A glutamine on a β-strand of ytcD, a putative HTH-type transcriptional regulator, offers a side chain that can both donate and accept hydrogen bonds. The starting nanobody meets this glutamine, the rest of its strand, and the charged loops and helices nearby. All structures and outcomes here are computed rather than measured, with each mutation's effect inferred from the predicted interface.

Target sequence: MSSRIRSRWSDKGLYFYLPVVGSYLNVSAMILTEGKTKQIDCIDQILPIRDALDVISGKWKVLILTSIMRDNRRFTEIQRSIPKINPKVLAKELKDMEEHQLIQRIVHEDNLGLIEYVATDYSRSLKNVMMELHNWGVNHRKQLLGK

Starting nanobody: EVQLQASGGGLVQAGGSLRLSCAASGRTYSILAMAWFRQAPGKEREFVTAIYWSKGRTSYTDSVKGRFTISRDNAKNTVYLEMNSLKPEDTAVYYCATALATNGRTRTITKESYYWGQGTQVTVSS

The two are predicted to dock like this:
């Protein structure tokens, strides 16, 4: 139904919990340690992160966007660049990515109706996000493997 | 957002050759295609040739096939037009043009979708 904020009393005061991805996040520490920082400020920071994850999460979208940014613009080129993606999945993902303005579908009327997919200016703004994710992932792998 | 600089025009005898160049600057990652158009005195602009940025596919109007060659240097965001076996009827102002991606839904590229730079005069004397 709807997500509900839960509360709990303790020796240190009132605690609030935010439901996130099938679990609960304790946001009260942010409120108590930052003085009168309101629960709304914490929620305001969490929801945009969820929205970004909704765009970039999943098995294929990051790989597809990366392929397109590396100048694979035709359907068959994109498909060949991504191991094990089938064409129905690729077609579905491309349509979804166009709807989210990550890519633009181009029809070249003057070249036999050639269809290409290009990254939008909007999706290029994700470059720094992807770089930070990459950097974190490299460090995470090192930590897990003892490097 | 993209600026175009065309150069290389001039006067040449029939049967001669010229090489035009067009350098693009600015938001060059949005380039879909670059093209040459020309306009002879008293005539409308006509398409000459285009190169599509991905994989370098080319298109030529019939009257220049076999005589003109378009090519590109991606590192410099520059296209070249090699014009050989020039004829007096090739005399025109030649315009470099580009088609750009936008932020939006499906975009259809036609001749009207191109953004023009300033022209360079090519004169072929008989």
């Amino acid at each position: 139904m709807s997500s509900r904020i839960r509360s709990r009393w303790s020796d240190k005061g009132l605690y609030f919990y935010l439901p996130v991805v099938g679990s609960y996040l304790n946001v009260s520490a942010m409120i108590l340690t930052e003085g009168k920082t309101k629960q709304i400020d914490c929620i305001d920071q969490i929801l945009p992160i969820r929205d970004a994850l909704d765009v970039i999460s999943g098995k294929w979208k990051v790989l597809i966007l990366t392929s397109i940014m590396r100048d694979n613009r035709r359907f068959t080129e994109i498909q060949r660049s991504i191991p094990k993606i089938n064409p129905k999945v690729l077609a579905k993902e491309l349509k979804d990515m166009e709807e989210h303005q990550l890519i633009q579908r181009i029809v070249h009327e003057d070249n036999l109706g050639l269809i290409e997919y290009v990254a939008t200016d909007y999706s290029r703004s994700l470059k720094n996000v992807m770089m930070e994710l990459h950097n974190w992932g490299v460090n995470h792998r090192k930590q897990l493997l003892g490097k | 957002e993209v600026q175009l600089q065309a150069s290389g025009g001039g006067l040449v005898q029939a049967g001669g050759s010229l090489r035009l160049s067009c350098a693009a600057s600015g938001r060059t990652y949005s380039i879909l295609a670059m093209a040459w158009f020309r306009q002879a005195p008293g005539k409308e602009r006509e398409f000459v040739t285009a190169i599509y940025w991905s994989k370098g596919r080319t298109s030529y109007t019939d009257s220049v096939k076999g005589r003109f060659t378009i090519s590109r240097d991606n590192a410099k965001n520059t296209v070249y037009l090699e014009m050989n076996s020039l004829k007096p009827e090739d005399t025109a102002v030649y315009y470099c043009a580009t088609a750009l991606a936008t932020n939006g839904r499906t975009r259809t590229i036609t001749k009207e979708s191109y953004y023009w730079g300033q022209g360079t005069q090519v004169t072929v004397s008989s």

Residues are numbered sequentially along each chain, not by an antibody scheme. The binder's CDR3 pairs backbone to backbone with target R105, V107 and E109, and hydrogen-bonds to the glutamine, Q104. CDR1 reaches target D121 and R73, while CDR2 lies against target H108, D110 and N111. Mutations always refer to the binder, and each variant is compared with the baseline, the best design so far.

## Variant 1: T110H

T110H is expected to reduce affinity. In the baseline, this CDR3 threonine rests against target E109, just beyond the paired strands. A larger imidazole may fit poorly there, but the variant yields no reliable pose in which to check. The starting design remains the baseline.

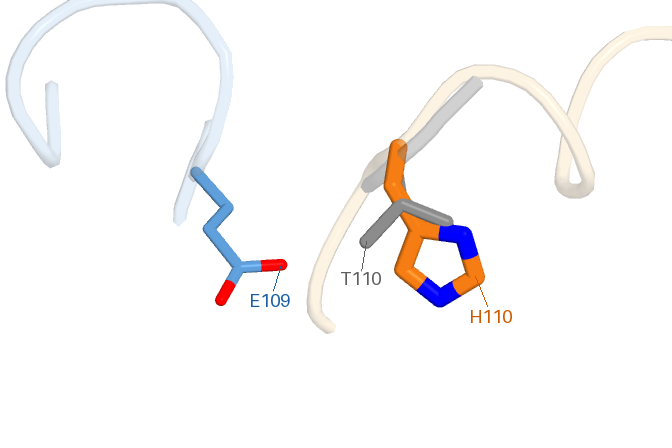
T110H beside target E109, with the old side chain gray, the new one orange and target residues blue. Only one of the repeated predictions is pictured each time, with dashes for its possible hydrogen bonds; the discussion ignores those that don't recur across predictions.

## Variant 2: Y29F+T108S

With Y29F+T108S, predicted affinity decreases sharply. Binder Y29, in CDR1, hydrogen-bonds to target D121 and leans on D121 and R124, while T108 in CDR3 only grazes target V107 and E109. The mutations remove a hydroxyl from one and a strand-favoring branch from the other. The complex cannot be modelled with confidence, and neither mutation can be singled out.

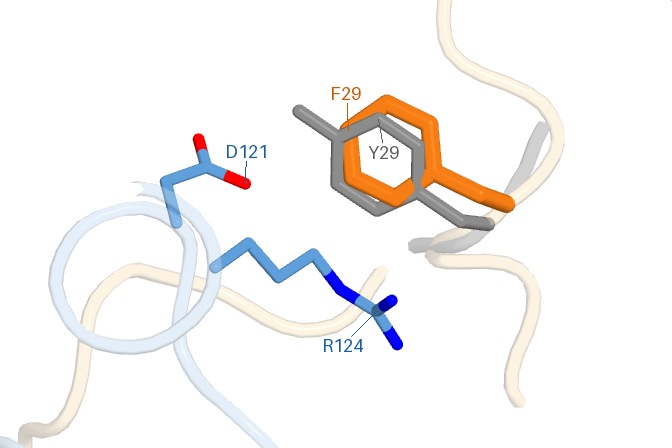
Y29F near target D121 and R124, with the variant laid onto the earlier design's pose.

## Variant 3: R27S+I109H

R27S+I109H is predicted to be strongly deleterious. Serine cannot reproduce the salt bridge from CDR1 R27 to target D121. In CDR3, histidine replaces an isoleucine that lies against target I106 and H108 while its backbone pairs with the target strand. Either change could matter, and no dependable pose emerges to distinguish them.

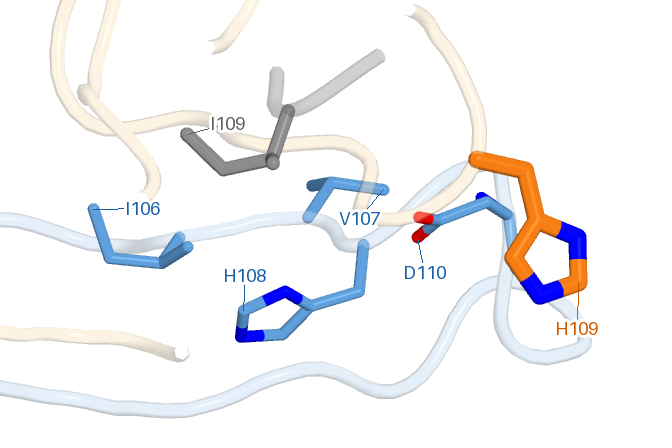
I109H near target I106, V107, H108 and D110, with the variant laid onto the earlier design's pose.

## Variant 4: Y52L

Y52L is expected to enhance affinity. The CDR2 tyrosine touches target H108 and N111 and hydrogen-bonds to D110. Leucine gives up that bond, keeps H108, and reaches target L112, L114 and E116. Binder T108 also settles against target E109. A compact nonpolar side chain seems to suit this partly hydrophobic patch better than a long phenol. Y52L joins the baseline.

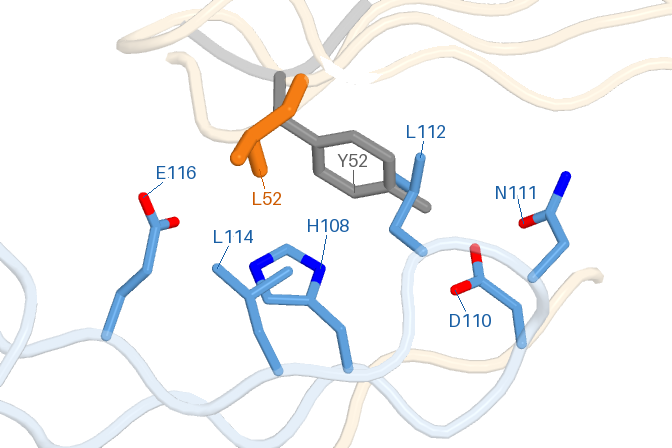
Y52L among target H108, D110, N111, L112, L114 and E116.

## Variant 5: Y29W+L32F

Predicted affinity falls steeply with Y29W+L32F. Both mutations enlarge CDR1 side chains that already touch the target: Y29 at D121 and R124, and L32 at I106. Crowding is a plausible cause, although without a trustworthy pose it cannot be traced to either ring. Neither mutation is kept.

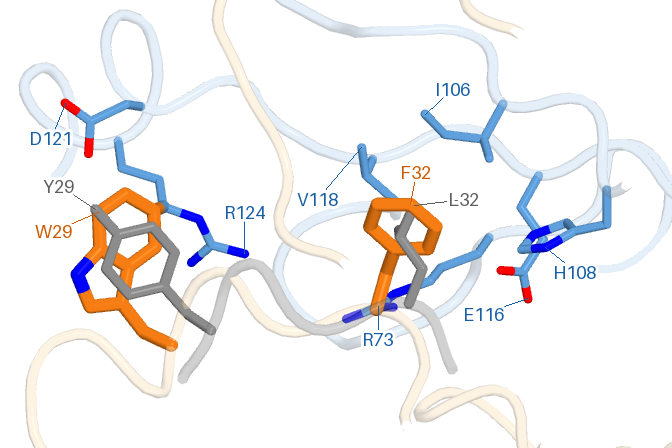
Y29W+L32F with target R73, I106, V118, D121 and R124.

## Variant 6: A50P

A50P is predicted to be neutral. This CDR2 alanine just brushes target L112, and proline makes similarly faint contact with N111. Elsewhere, binder F47 and R57 gain contacts with target D110 and N111, while binder R107 and T108 lose theirs with I106 and E109. The shifts appear to offset one another, and the baseline keeps alanine.

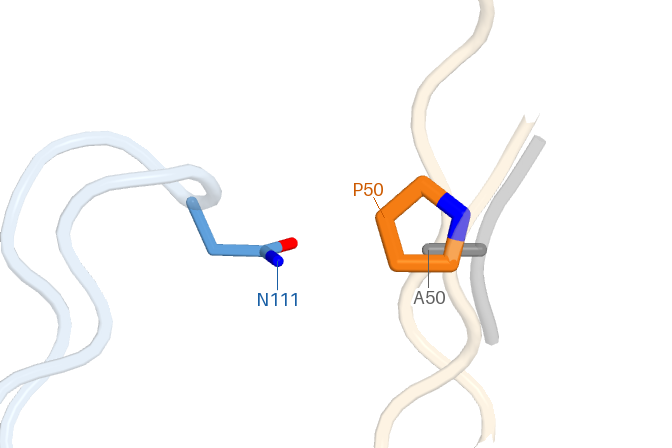
A50P beside target N111.

## Variant 7: A50K+K111R

For A50K+K111R, predicted affinity increases. Where alanine hardly reaches the target, K50 forms a salt bridge with D110 and hydrogen bonds with H108 and N111. Position 111 in CDR3 only skims target D110, whether lysine or arginine. A positive charge is a natural match for this acidic loop, but the paired change does not establish that the new bonds cause the gain. Both mutations are carried forward.

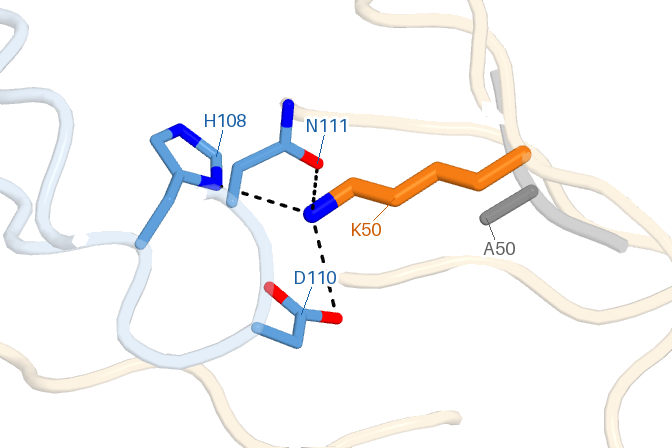
A50K with target H108, D110 and N111.

## Variant 8: R107Q

R107Q is predicted to be beneficial. Arginine at this CDR3 position lies against target Q104 and I106, and its backbone pairs with target R105 and V107. Glutamine preserves the pairing and the I106 contact and adds a hydrogen bond to Q104. Binder I109 also gains contact with target I106. A shorter, uncharged side chain may sit more easily over this strand. R107Q enters the baseline.

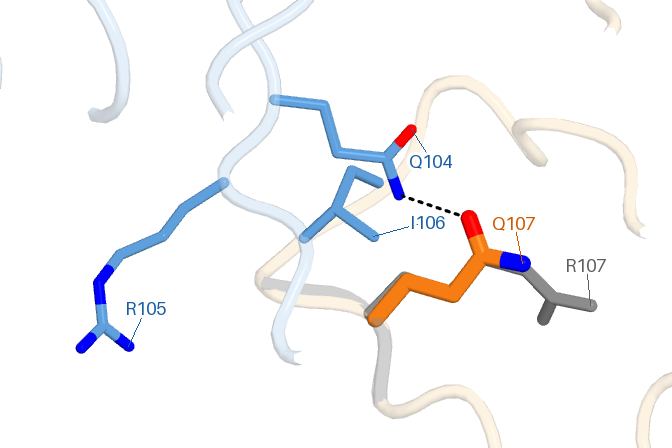
R107Q with target Q104, R105 and I106.

## Variant 9: N103K

N103K is expected to lower affinity. The CDR3 asparagine hydrogen-bonds to both the side chain and backbone of target D121, touches T120, and bonds to Q104 through its own backbone. Lysine retains only a glancing contact with Q104, and binder T102 and R105 also lose hydrogen bonds to that residue. Although its charge complements D121, lysine apparently cannot replace the short amide's geometry. Asparagine stays.

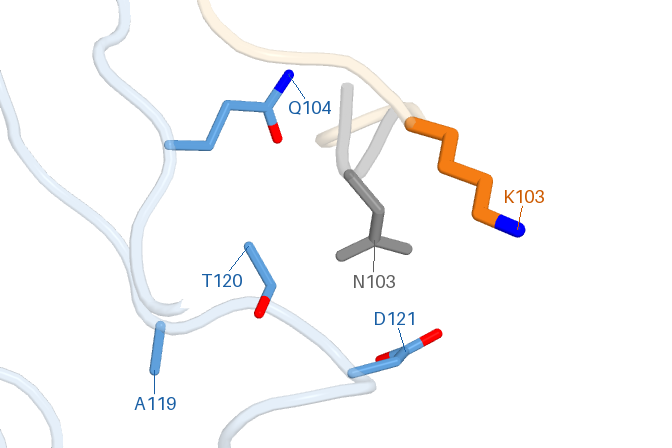
N103K with target Q104, A119, T120 and D121.

## Variant 10: S59N+I109H

A large decrease in predicted affinity follows S59N+I109H. Position 59 in CDR2 stays marginal, near target N111. H109 keeps backbone bonds to target V107 and E109, but loses isoleucine's bond to D110 and its side-chain contacts with I106 and H108. Both variants containing I109H fare very poorly, which suggests a need for aliphatic packing here, though neither tests it alone.

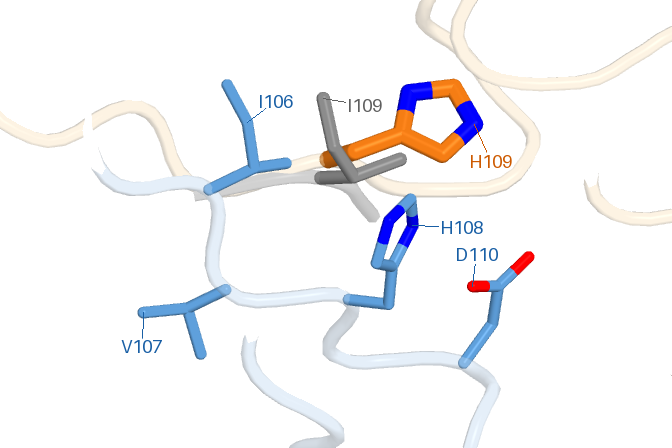
I109H with target I106, V107, H108 and D110.

## Variant 11: Y29F

Y29F alone is predicted to have little effect on affinity. Phenylalanine loses the hydrogen bond to target D121 and only grazes D121 and R124, so the hydroxyl appears dispensable in this baseline. The steep loss in variant 2 may therefore reflect T108S, the combination, or a less tolerant starting design. Tyrosine is retained.

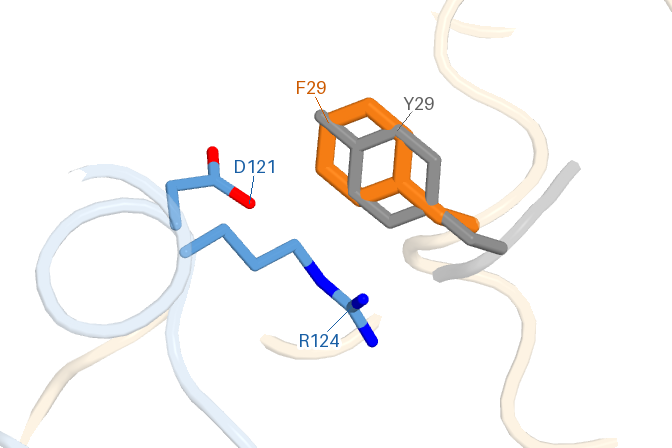
Y29F beside target D121 and R124.

## Variant 12: K50S+R111K

K50S+R111K leaves predicted affinity essentially unchanged. Serine makes no stable contact, giving up lysine's salt bridge to target D110 and hydrogen bond to H108, while position 111 remains peripheral. Binder S54 and Y114 also lose hydrogen bonds. The contacts do not explain this tolerance, which cautions against crediting the K50 salt bridge for the gain in variant 7. The baseline stands.

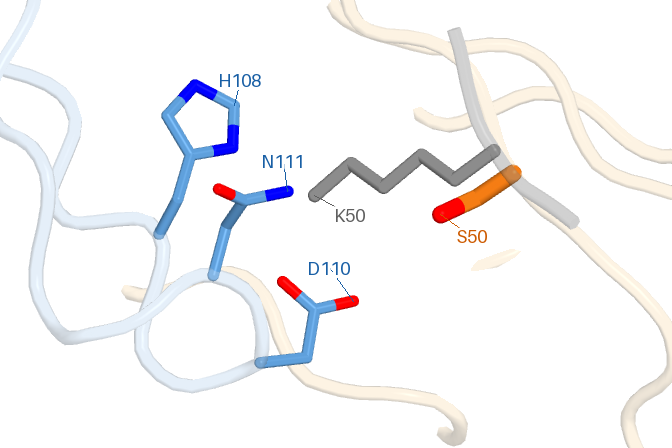
K50S with target H108, D110 and N111.

## Variant 13: G104T

G104T is predicted to be deleterious. Threonine keeps this CDR3 glycine's backbone hydrogen bond to target Q104 and adds another through its side chain. Neighboring binder R105, however, trades its backbone bond to Q104 for one to the target strand, and gains salt bridges with target E98 and E99. Binder Y29 and S54 lose bonds to D121 and D71. Glycine may permit a loop shape that a branched residue disturbs, and it stays in place.

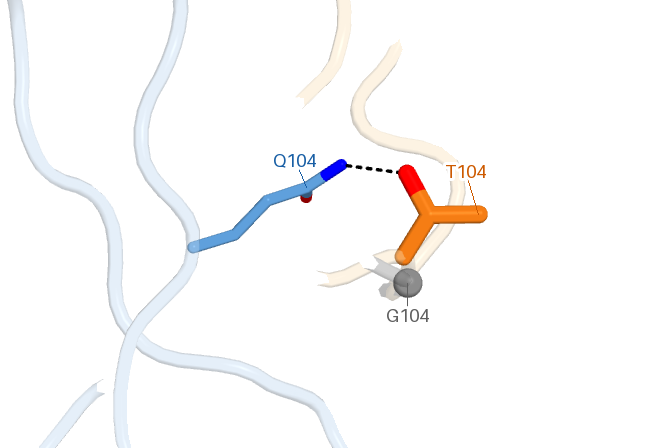
G104T beside target Q104.

## Variant 14: Q107L+I109V

Q107L+I109V is expected to be neutral. L107 loses the hydrogen bond to target Q104 but keeps its backbone pairing and contact with I106. V109 still touches target H108 and pairs with V107 and E109, though it lets go of I106 and D110. Uncharged, strand-compatible side chains thus seem sufficient, and the benefit of R107Q may owe more to removing arginine than to adding a bond. The baseline is unchanged.

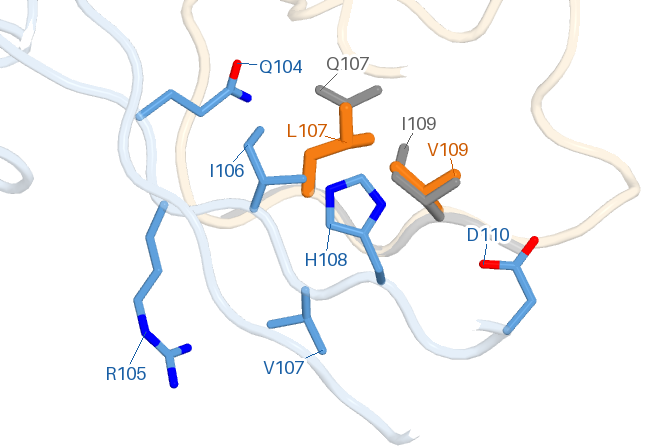
Q107L+I109V along target Q104, R105, I106, V107, H108 and D110.

## Variant 15: S59R

Predicted affinity holds steady with S59R. Serine scarcely touches target N111, whereas arginine rests against it and hydrogen-bonds to the backbone of D110. Meanwhile, binder I31 loses its backbone bond to target R73. The new contacts may offset that loss or simply be worth little at the rim of the site. Serine is kept.

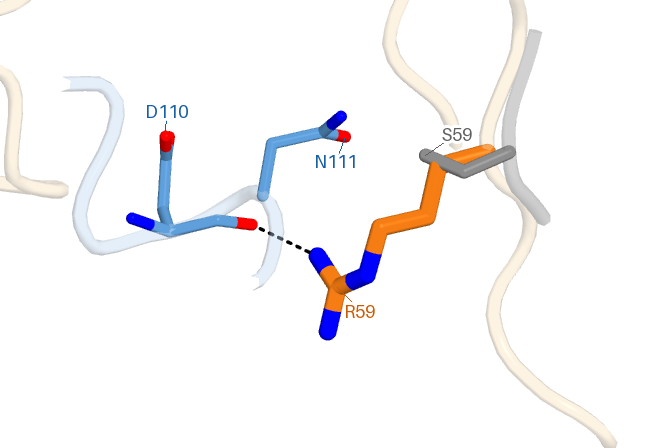
S59R with target D110 and N111.

## Variant 16: L32E+S54H

L32E+S54H is expected to reduce affinity greatly. L32 covers the hydrophobic target residues I106 and V118. Glutamate gains a salt bridge with R73, but loses V118 and brings its charge close to target E116. In CDR2, H54 exchanges serine's hydrogen bonds to target D71 for one to R73. Binder Y29 and I31 lose contacts too. Misplaced charge and added bulk are both plausible causes, and this pair cannot separate them.

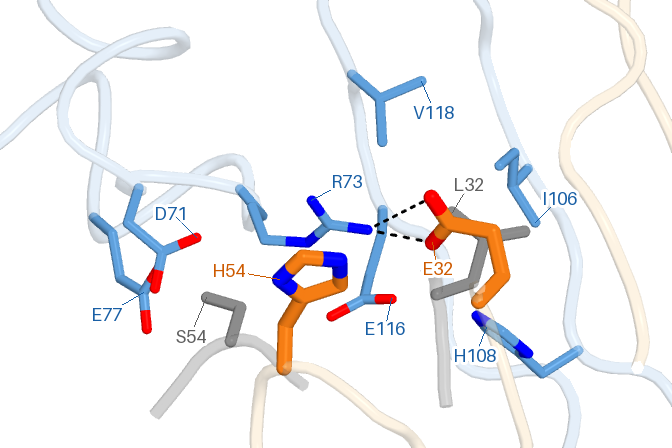
L32E+S54H with target D71, R73, I106, E116 and V118.

## Variant 17: Y29Q

Y29Q is predicted to be neutral. Glutamine makes only slight contact with target D121 and R124, in place of tyrosine's hydrogen bond and packing, and binder I31 loses its bond to target R73. Together with Y29F, this suggests that the baseline needs neither the hydroxyl nor the ring. It nonetheless keeps Y29.

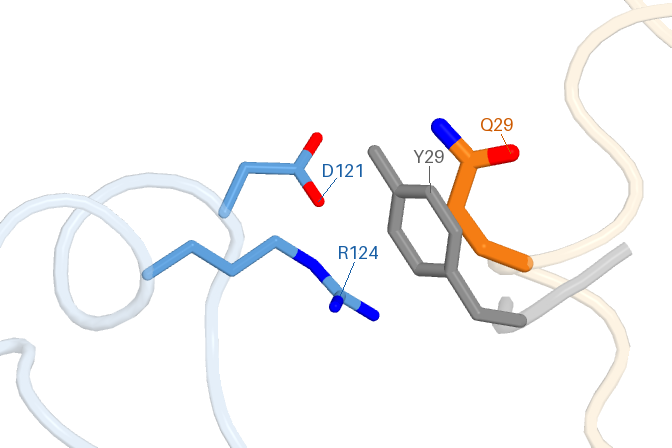
Y29Q beside target D121 and R124.

## Variant 18: N103D+Q107R

With N103D+Q107R, predicted affinity decreases. Aspartate lacks asparagine's side-chain hydrogen-bond donor and loses the bonds to target D121, only brushing Q104 and T120. R107 maintains backbone pairing but loses the side-chain contacts with target Q104 and I106. The result agrees with the earlier preferences for N103 and Q107, although their shares cannot be separated. Neither mutation is kept.

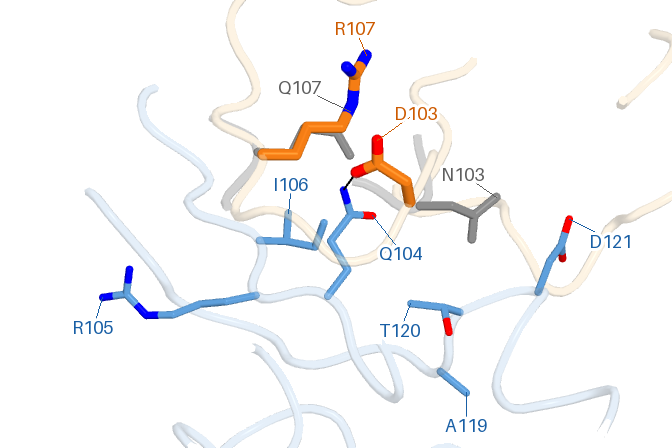
N103D+Q107R with target Q104, R105, I106, T120 and D121.

## The resulting design

The best design overall is variant 8, which carries A50K+Y52L+R107Q+K111R. Its predicted affinity is far higher than that of the starting nanobody, though the modelled interface is only moderately confident.

Final nanobody: EVQLQASGGGLVQAGGSLRLSCAASGRTYSILAMAWFRQAPGKEREFVTKILWSKGRTSYTDSVKGRFTISRDNAKNTVYLEMNSLKPEDTAVYYCATALATNGRTQTITRESYYWGQGTQVTVSS

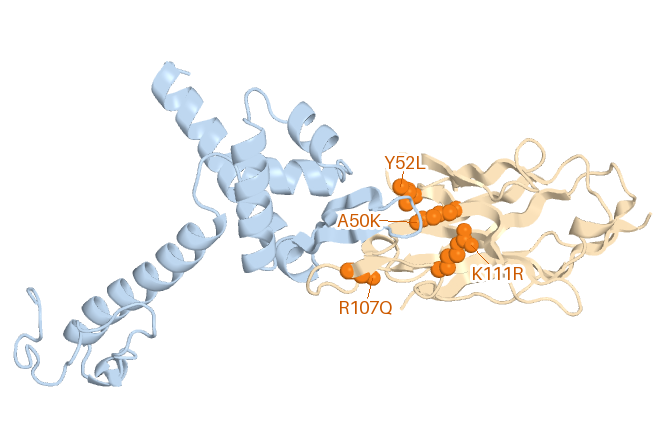
The whole final complex, with the target pale blue, the binder pale orange and side chains that differ from the start as orange spheres.

## What the target favors

The predictions favor a CDR3 that pairs with the target strand from R105 to E109, with uncharged side chains at binder 107 and 109. Glutamine and isoleucine serve well, and leucine and valine are tolerated together. Just before this stretch, they favor N103, whose amide reaches target D121, followed by G104. In CDR2, leucine at 52 is preferred to tyrosine against target H108 and L114.

On weaker evidence from paired mutations, the predictions support keeping L32 over target I106 and V118, a small polar S54 beside target D71, R27 opposite target D121, and T108 in the paired strand. Binder positions 29, 50 and 59 accept several substitutions, and their polar contacts appear optional.

The changes to avoid are charge at binder 103, arginine at 107, threonine at 104, histidine at 110 and probably at 109, and combined enlargement of 29 and 32. Across these predictions, preserving strand pairing and well-fitted side chains is a better guide than adding hydrogen bonds or salt bridges.